Side-chain swaps in a minibinder for a LytTR family protein

The target is a LytTR family DNA-binding domain-containing protein from Eubacteriales. The binding site centers on a short helix with exposed hydrophobic side chains, flanked by loops and a strand that offer backbone hydrogen bonds. The binder is a helical miniprotein of 63 residues.

Target sequence: MVKIAVYDQRTDVVNRILCTLRLRYGYRVAARGFTDLESFREGLLLQWPPDIAVLNIAVDMDACIGTAKKIQEAYGRIPFIFLMDSYCELAKVFQVNTAACLKLPLQPVKMTAAVDHLMNEKKERDREVLLVKNQSGMELIPCEEIWSIGSCRHTVTVYGQKNIWKCYGKLDEMMERLPWYFLRCHQSWIVNMEKLKEVQNSYIEMDSAKRIPVSRNRCKTVRKFTEENFENMLENQEDKRIRICVSESEKAAHE

Starting binder: MSRREIERIALEVSGKRIRRVVQIVEKAKKMMNEEEFDLFEEAAAEMWNDEPAKRAYAEMLAQ

Backbone model:
């Protein structure tokens, strides 16, 4: 079930959007409307985390973008759909994970086209799983739940945010089955490049604060991959969080 | 600045240089007069919202 939060000051607009979403998606969507920005912010942060947020920003763009940033800080890169009177101030709008900017008055087909796209992306991500073998048999791990994979001799450990899976296998074979955004940064490590915080000279810091080593012969490949693909994923996050920095291996080599 | 040049810059915003989007938009604002910048923002948003439109602009500009 996909949770969609809708904000517009006008009750009739919120109700029309909620009706459109419920009619098209049925119980695949849980939609909740808000007519007060403070209620929207507090409701989402305390009680009801959304998968998609729709906001009319025409009245007070700065307050709405500020609210979207706080939601993004709490729940990560959820997609935003912004409703606007005209396309303006796009530099402000693109500071968050903006999926679409839709002109008012809202055409229902434009709204459902944006939501269809986002729901399809989520469906494709939900199908991305890693099959692993362990003592209990076979287990399916959603790739979205994987931060890194480490090996030691014949044992592989899959590290998630909250979970750890120990299994059998080889990293080379796992790389062939993993989505494109996983990278072999070290002979003993695979990282999910969508879960990074920083790429430094000799290690990658995950957003969980775990540091994963980068082998010397892979350093150029990791840097190139980060610049080409990871930068595209940073545009919906604050750019200060992800950077390529001076190598810690240079400091270690001088010790 | 010509319409073709404005659309080329707008395509860069919607392309694969997304971490620089804010910087590109701010530079465009400095390079363009008010009417040109309005055209830029309209084109950028259209290409952002609609992948077929983005491809059409890219094909036209590549010639």
């Amino acid at each position: 079930m996909v949770k969609i939060a809708v904000y517009d000051q006008r009750t009739d607009v919120v109700n029309r959007i909620l009706c459109t979403l419920r009619l098209r998606y049925g119980y695949r969507v849980a939609a909740r409307g808000f007519t007060d920005l403070e209620s929207f912010r507090e409701g989402l942060l305390l009680q009801w985390p959304p998968d998609i947020a729709v906001l009319n920003i025409a009245v007070d763009m700065d307050a709405c973008i500020g609210t979207a940033k706080k939601i993004q800080e709490a729940y990560g890169r959820i997609p935003f759909i912004f409703l606007m009177d005209s396309y303006c101030e796009l530099a402000k709008v693109f500071q968050v994970n903006t999926a679409a900017c839709l002109k008012l008055p809202l055409q229902p087909v434009k709204m459902t086209a944006a939501v269809d796209h986002l729901m399809n992306e989520k469906k494709e991500r939900d199908r991305e799983v890693l099959l692993v073998k362990n003592q209990s048999g076979m287990e399916l791990i959603p790739c979205e739940e994987i931060w890194s994979i480490g090996s030691c001799r014949h044992t592989v450990t899959v590290y998630g945010q909250k979970n750890i899976w120990k299994c059998y296998g080889k990293l080379d074979e796992m790389m062939e089955r993993l989505p494109w955004y996983f990278l072999r940064c070290h002979q003993s490590w695979i990282v999910n490049m969508e879960k990074l915080k920083e790429v430094q000279n000799s290690y990658i810091e995950m957003d969980s604060a775990k540091r994963i080593p980068v082998s010397r012969n892979r350093c150029k490949t990791v840097r190139k991959f980060t610049e080409e693909n990871f930068e595209n994923m940073l545009e919906n996050q604050e750019d200060k969080r992800i950077r390529i920095c001076v190598s810690e291996s240079e400091k270690a080599a001088h010790e | 600045m010509s319409r073709r040049e404005i659309e080329r810059i707008a395509l860069e915003v919607s392309g694969k240089r997304i971490r620089r989007v804010v910087q590109i938009v701010e530079k465009a604002k400095k390079m363009m007069n008010e009417e040109e910048f309005d055209l830029f923002e309209e084109a950028a948003a259209e290409m952002w919202n609609d992948e077929p439109a983005k491809r059409a602009y890219a094909e036209m500009l590549a010639q």

All structures and outcomes here are computed, not measured, and real binding may differ.

At the start, the binder's second helix sets V21 against target F94, and V22 and V25 against target A91. Its third helix lays E41, E42, A45, W48 and N49 across the target stretch from Y87 to K103. Every swap is in the binder, and each mutant is built from and compared with the current lead, initially the starting design.

Q: Binder E26 only grazes target A91, while binder N49 rests against target A100 and hydrogen-bonds to Y87 and the C101 backbone. What does E26→K + N49→S do?

A: Predicted affinity falls, and the model finds no reliable placement for the mutant. Serine may be too short to reach asparagine's partners, though the charge reversal at position 26 could also contribute.

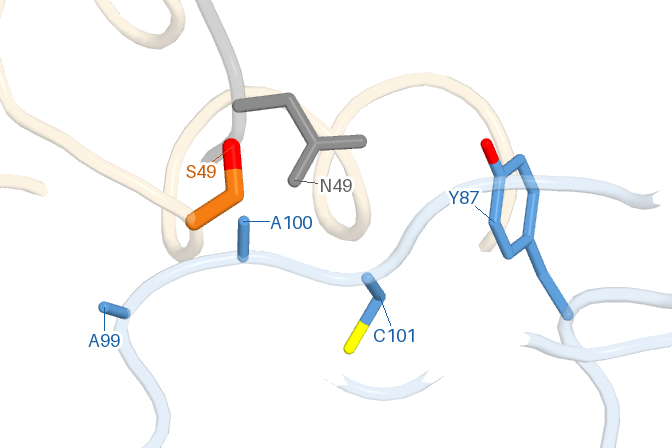
N49→S is shown beside target Y87, A100 and C101, with the old side chain gray, the new one orange and target residues blue. Dashes in these pictures mark polar contacts in a single prediction; the text follows the consensus of the predictions, so the two can differ.

Q: Binder V25 sits against target A91, at the edge of binder E26's reach. How does V25→R + E26→D fare?

A: It is a poorer predicted binder, with an uncertain binding geometry. A long, charged arginine probably suits this nonpolar spot less well than valine, but neither swap is tested alone.

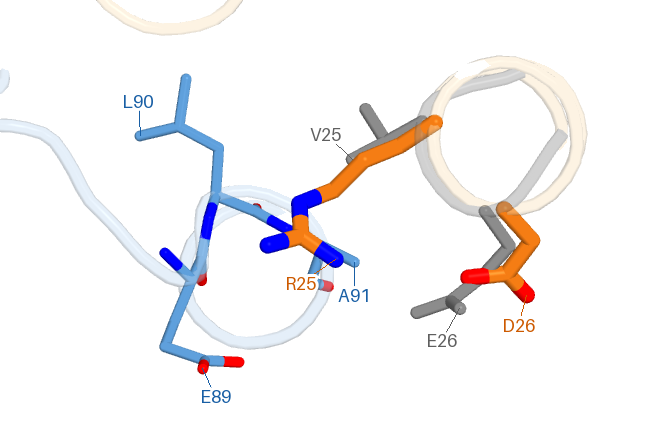
V25→R + E26→D is overlaid on the earlier pose, near target E89, L90 and A91.

Q: Binder I18 makes a backbone hydrogen bond to target E235. Binder E41 lies against target C88 and L90 and hydrogen-bonds to the backbone of E89 and L90. What follows from I18→G + E41→L?

A: The pair is predicted to weaken binding, and no dependable complex emerges. Glycine could loosen the start of the second helix, and leucine cannot make glutamate's hydrogen bonds. This mutant cannot tell us whether either change matters alone.

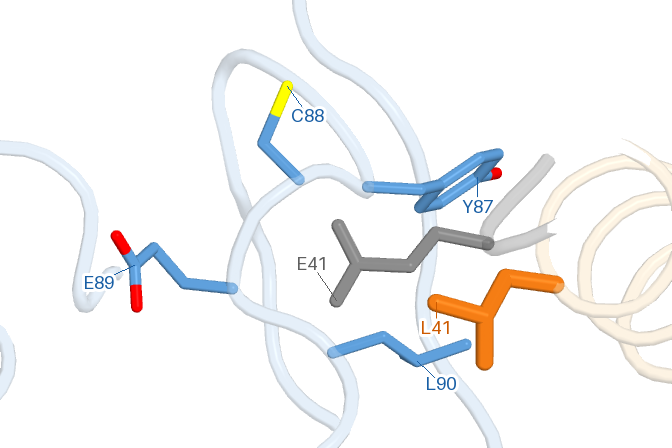
E41→L is shown with target Y87, C88, E89 and L90.

Q: On the second helix, binder Q23 has no lasting partner and binder V25 touches target A91. What about Q23→R + V25→I?

A: Predicted affinity rises, and this mutant becomes the current lead. The binder shifts: its R23 forms a salt bridge with target E231, its I25 reaches target L90 and F94 as well as A91, and its R19 settles against target N232. Isoleucine's extra carbon plausibly fills the hydrophobic patch better, although the new charge pair may share the credit.

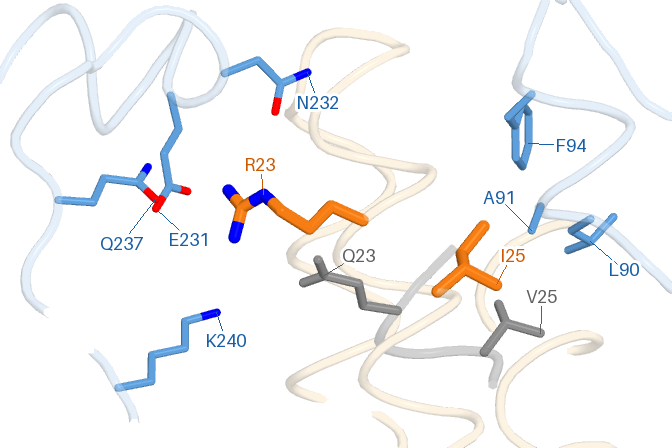
Q23→R + V25→I is shown with target L90, A91, F94, E231 and N232.

Q: Binder R19 now contacts target N232, with a backbone hydrogen bond, and binder N49 still bonds to target Y87 and C101. Does R19→L + N49→E help or hurt?

A: By the model, this mutant is less likely to bind, and its position is unresolved. Asparagine's amide can donate a hydrogen bond whereas charged glutamate only accepts, which may spoil the match with the target strand. Losing the arginine could add to the cost.

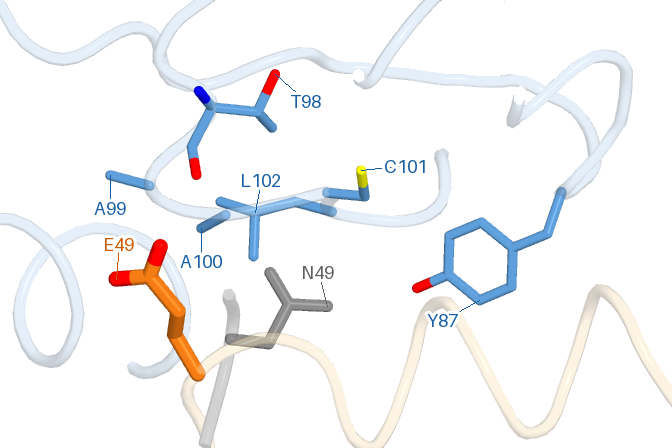
N49→E appears among target Y87, A100, C101 and L102.

Q: In the current lead, binder I18 lies along target Q95, V96 and N97, and binder E41 keeps its contacts with target C88, E89 and L90. What does I18→G + E41→L do in this setting?

A: Predicted affinity falls here too. With no trustworthy structure to inspect, the lost isoleucine contacts and the lost glutamate hydrogen bonds both remain possible causes.

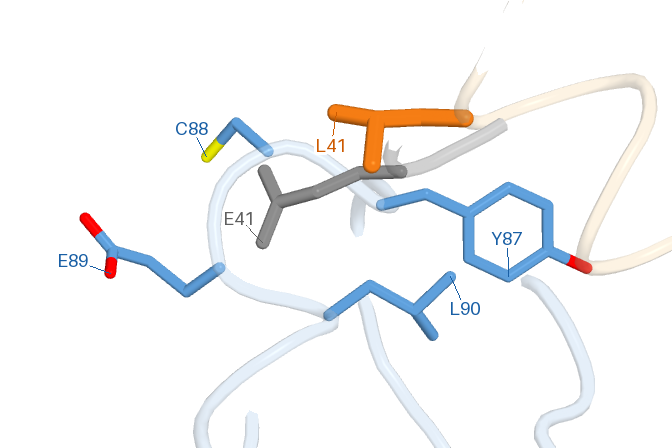
E41→L is drawn beside target Y87 through L90.

Q: What happens with I18→G alone, which removes the binder side chain lying along target Q95, V96 and N97?

A: The single swap is predicted to diminish binding, and the model cannot place the mutant with confidence. Glycine here is thus enough to do harm, probably through lost contact surface or a floppier helix. The two losses that included E41→L therefore need not be leucine's doing.

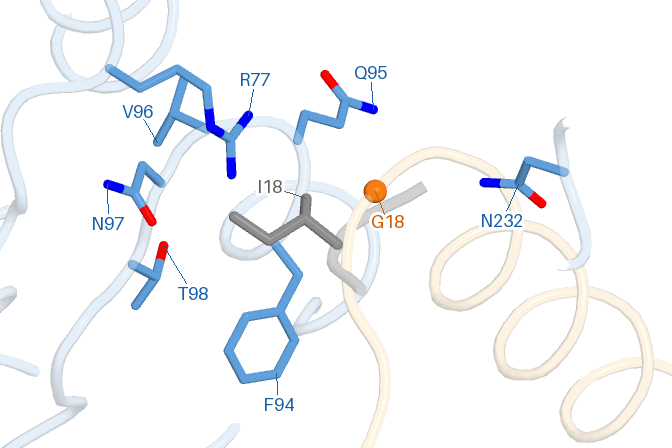
I18→G is overlaid on the earlier pose, near target F94, Q95, V96 and N97.

Q: Binder R20 makes a salt bridge with target E231 and a backbone hydrogen bond to N232, while binder E41 sits against target C88 and L90. Where does R20→N + E41→F land?

A: It is a far poorer predicted binder, without a settled orientation. Asparagine gives up the charge pair, and a rigid phenyl ring may crowd the target backbone near L90. Their shares cannot be separated.

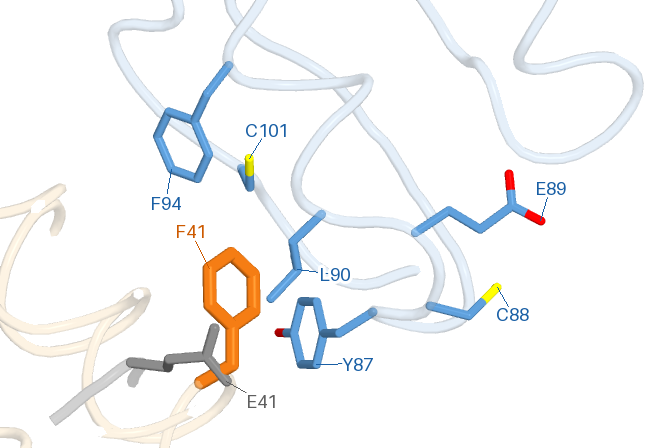
E41→F is shown with target Y87, C88, E89 and L90.

Q: Binder R17, in a loop, touches target F230 and sits near the like charge of target R77. Binder R19 contacts target N232. What comes of R17→K + R19→K?

A: Predicted affinity is about the same, so the current lead stays. In a shifted pose, binder K17 just brushes target E228 and N229, and binder K19 brushes target N232. Both swaps keep the positive charge, and the arginines' particular contacts seem to add little here.

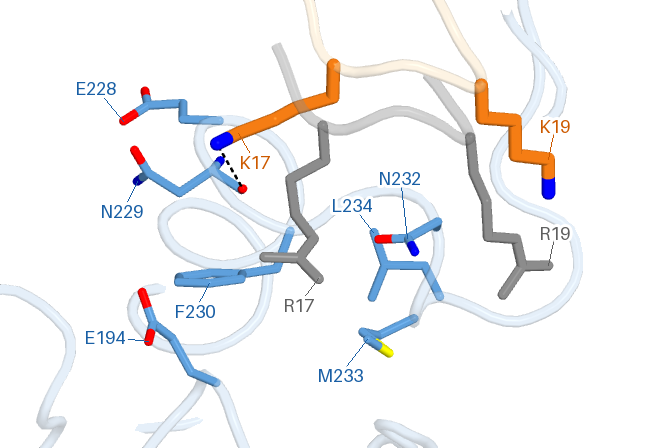
R17→K + R19→K is shown near target E228, N229, F230 and N232.

Q: Binder R23 pairs with target E231, and binder A45, on the third helix, sits against target Y87. How does R23→Y + A45→R compare?

A: Predicted affinity falls sharply, leaving no credible arrangement of the two proteins. Alanine probably allows a close approach to the target tyrosine that arginine obstructs, and the swap at position 23 also removes a salt bridge.

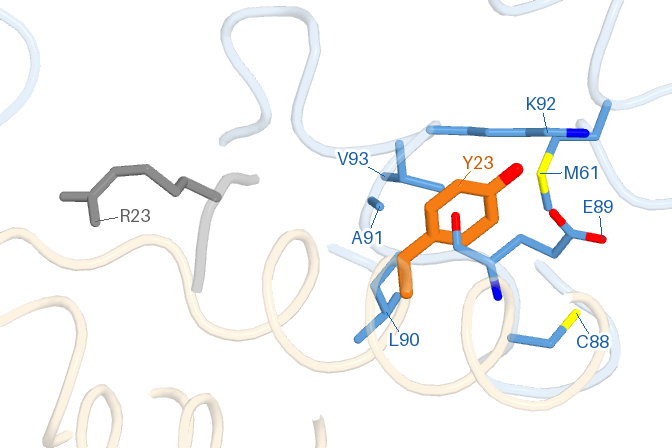
R23→Y is overlaid on the earlier pose, with target E89, L90, A91 and K92.

Q: Binder W48 leans on target F94 and hydrogen-bonds to the T98 backbone, while binder E41 bonds to the backbone of target E89 and L90. What is the effect of E41→M + W48→L?

A: The mutant is predicted to bind much more weakly, and its contacts cannot be read reliably. Leucine at position 48 lacks both the broad ring and the hydrogen-bond donor of tryptophan, a plausible cause, though methionine's part is unknown.

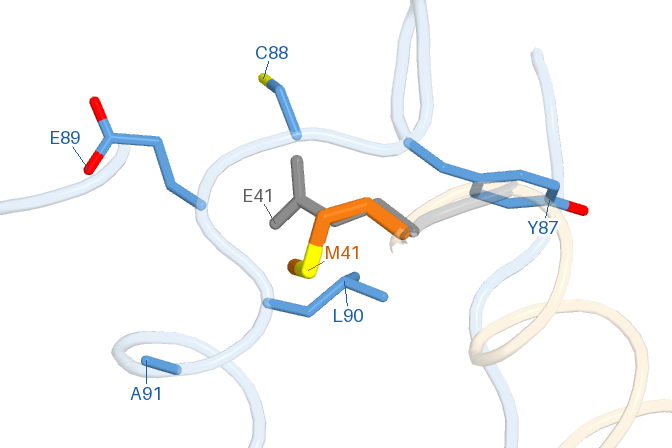
E41→M is overlaid on the earlier pose, beside target Y87 through A91.

Q: Binder V22 touches target A91, F94 and Q95, and binder E41 meets target C88, E89 and L90. What does V22→G + E41→L do?

A: It is predicted to strengthen binding and becomes the current lead. The pose shifts, with binder L41 against target Y87, C88 and L90, and binder G22 scarcely reaching target A91. Binder R19 loses its close fit to target N232, and binder N49 its hydrogen bond to target Y87. Leucine's hydrophobic contact may outweigh the lost polar bonds, and glycine may give the helix room to resettle, but neither swap is isolated.

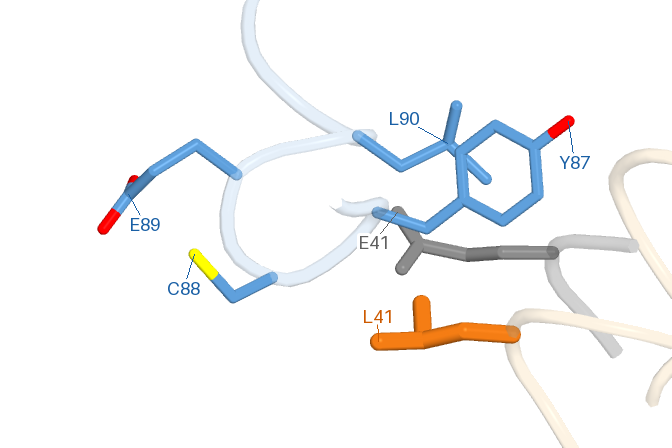
E41→L is seen alongside target Y87, C88, E89 and L90.

Q: Binder I18 now rests on target F94 and N97, while binder R19 skims target N232, L234 and E235. What about I18→F + R19→P?

A: By the model, the mutant is much less likely to bind, and no clear docking emerges. Phenylalanine may be too bulky for isoleucine's place, and proline may distort the backbone near the start of the helix.

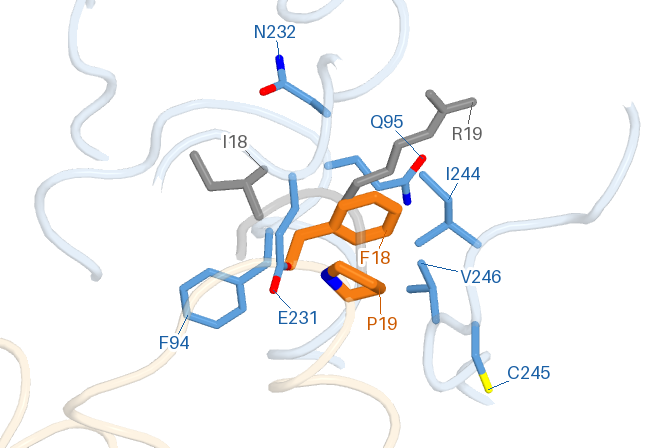
I18→F + R19→P is shown with target F94, Q95, E231 and N232.

Q: In this lead, binder R17 forms a salt bridge with target E231, and binder N49 touches target A100 and bonds to the C101 backbone. How does R17→K + N49→F fare?

A: Predicted affinity falls steeply, and the binder's placement is doubtful. Lysine keeps the charge, so suspicion rests more on phenylalanine, whose large side chain cannot hydrogen-bond to the target strand.

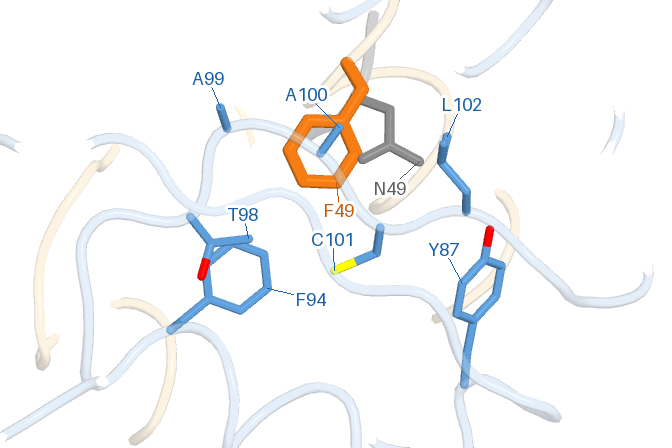
N49→F appears among target Y87, F94, A100 and C101.

Q: Binder R19 has only glancing contacts around target N232, while binder W48 engages target F94 and the T98 backbone. What follows from R19→N + W48→Y?

A: Predicted binding is essentially unchanged, and the swaps are not carried forward. The pose shifts, leaving binder N19 faintly touching target K197. Binder Y48 contacts target F94, T98 and A99 and keeps the hydrogen bond to the T98 backbone. Tyrosine seems able to stand in for tryptophan because it too combines a ring with a donor.

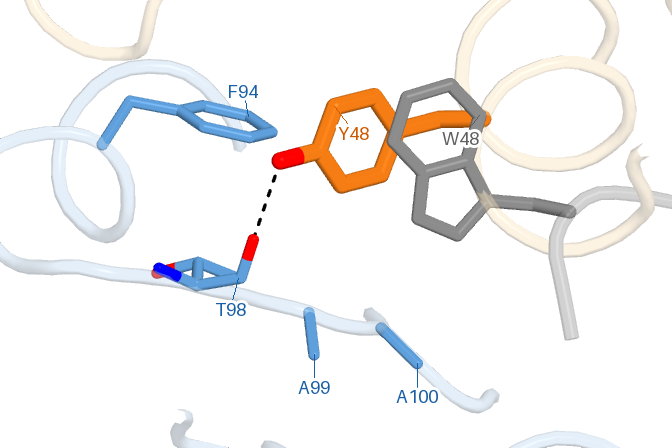
W48→Y is shown with target F94, T98, A99 and A100.

Q: Binder R17 and R20 both form salt bridges with target E231, and R20 also lies near the positive target R241. Does R17→K + R20→E help or hurt?

A: The pair is predicted to diminish binding greatly. The binder moves, and neither new residue holds a steady contact with the target. Glutamate at position 20 would repel target E231, which may explain why both salt bridges disappear.

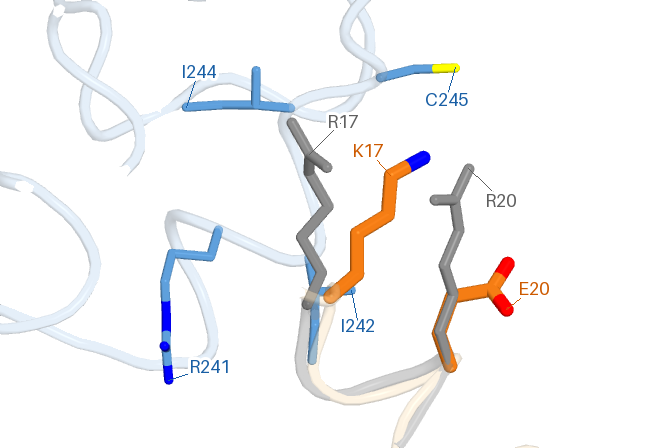
R17→K + R20→E is shown near target R241, I242, I244 and C245, with the old binder overlaid on the new pose.

Q: Binder R17 pairs with target E231, and binder E42 lies against target Y87 while pairing with target K103. Where does R17→Y + E42→Y land?

A: This is a much poorer predicted binder, with no well-defined complex. Neutral tyrosines can replace neither salt bridge, so lost charge pairing is a likely reason, perhaps compounded by their bulk.

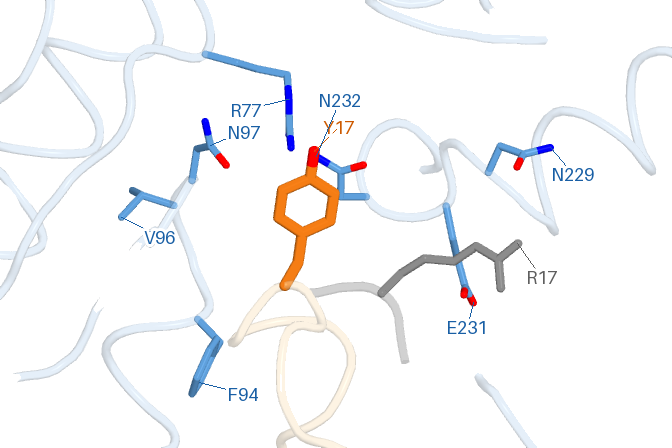
R17→Y is overlaid on the earlier pose, near target R77, N97, E231 and N232.

Q: Binder I24, on the second helix, makes no consistent contact with the target. What does I24→Y do?

A: It is predicted to boost binding greatly and becomes the current lead. Binder Y24 lies against target I242. As the only swap, it earns the credit, probably because its longer aromatic side chain reaches a hydrophobic surface that isoleucine does not.

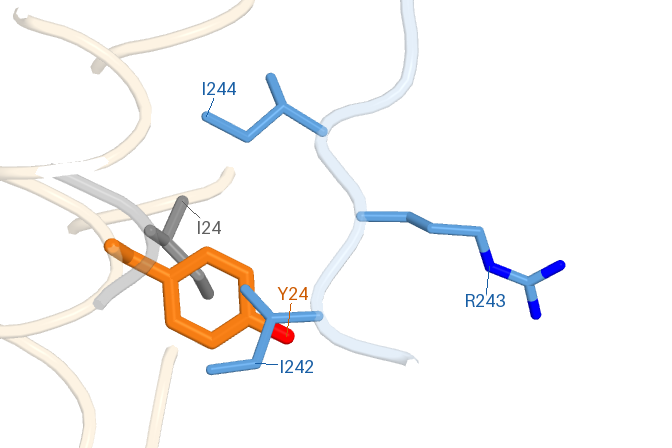
I24→Y is shown with target I242, R243 and I244.

That mutant is the best design overall and a far better predicted binder than the start. It carries V22→G + Q23→R + I24→Y + V25→I + E41→L.

Final binder: MSRREIERIALEVSGKRIRRVGRYIEKAKKMMNEEEFDLFLEAAAEMWNDEPAKRAYAEMLAQ

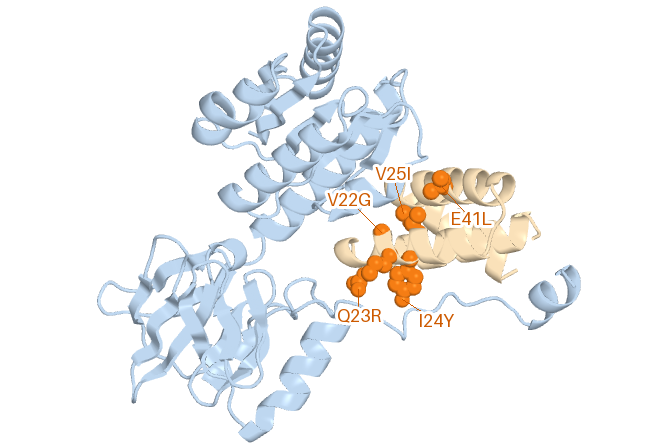
The whole final complex is shown with the target pale blue, the binder pale orange and side chains that differ from the start as orange spheres.

In the confidently modelled final interface, the predictions favor covering two hydrophobic areas. At the first, binder I18, V21, I25 and L41 spread over target Y87, L90, A91 and F94, where medium-sized aliphatic side chains appear to fit, with leucine at 41 favored in company with glycine at 22. At the second, binder Y24 meets target I242, while binder I9 and M31 meet target I244.

Around these, the predictions favor an aromatic hydrogen-bond donor at binder position 48 for target F94 and T98, asparagine at 49 for the target C101 backbone, and a small residue at 45 beside target Y87. They also favor complementary charges: binder E42 for target K103, and binder R20 for an acidic target residue, D239 in the final pose.

The clearest thing to avoid is glycine at binder position 18. With less certainty, since the evidence comes from paired swaps, the predictions also disfavor arginine at 25 or 45, leucine at 48, phenylalanine at 18 or 41, replacing the asparagine at 49, and giving up the charge at 20 or 42.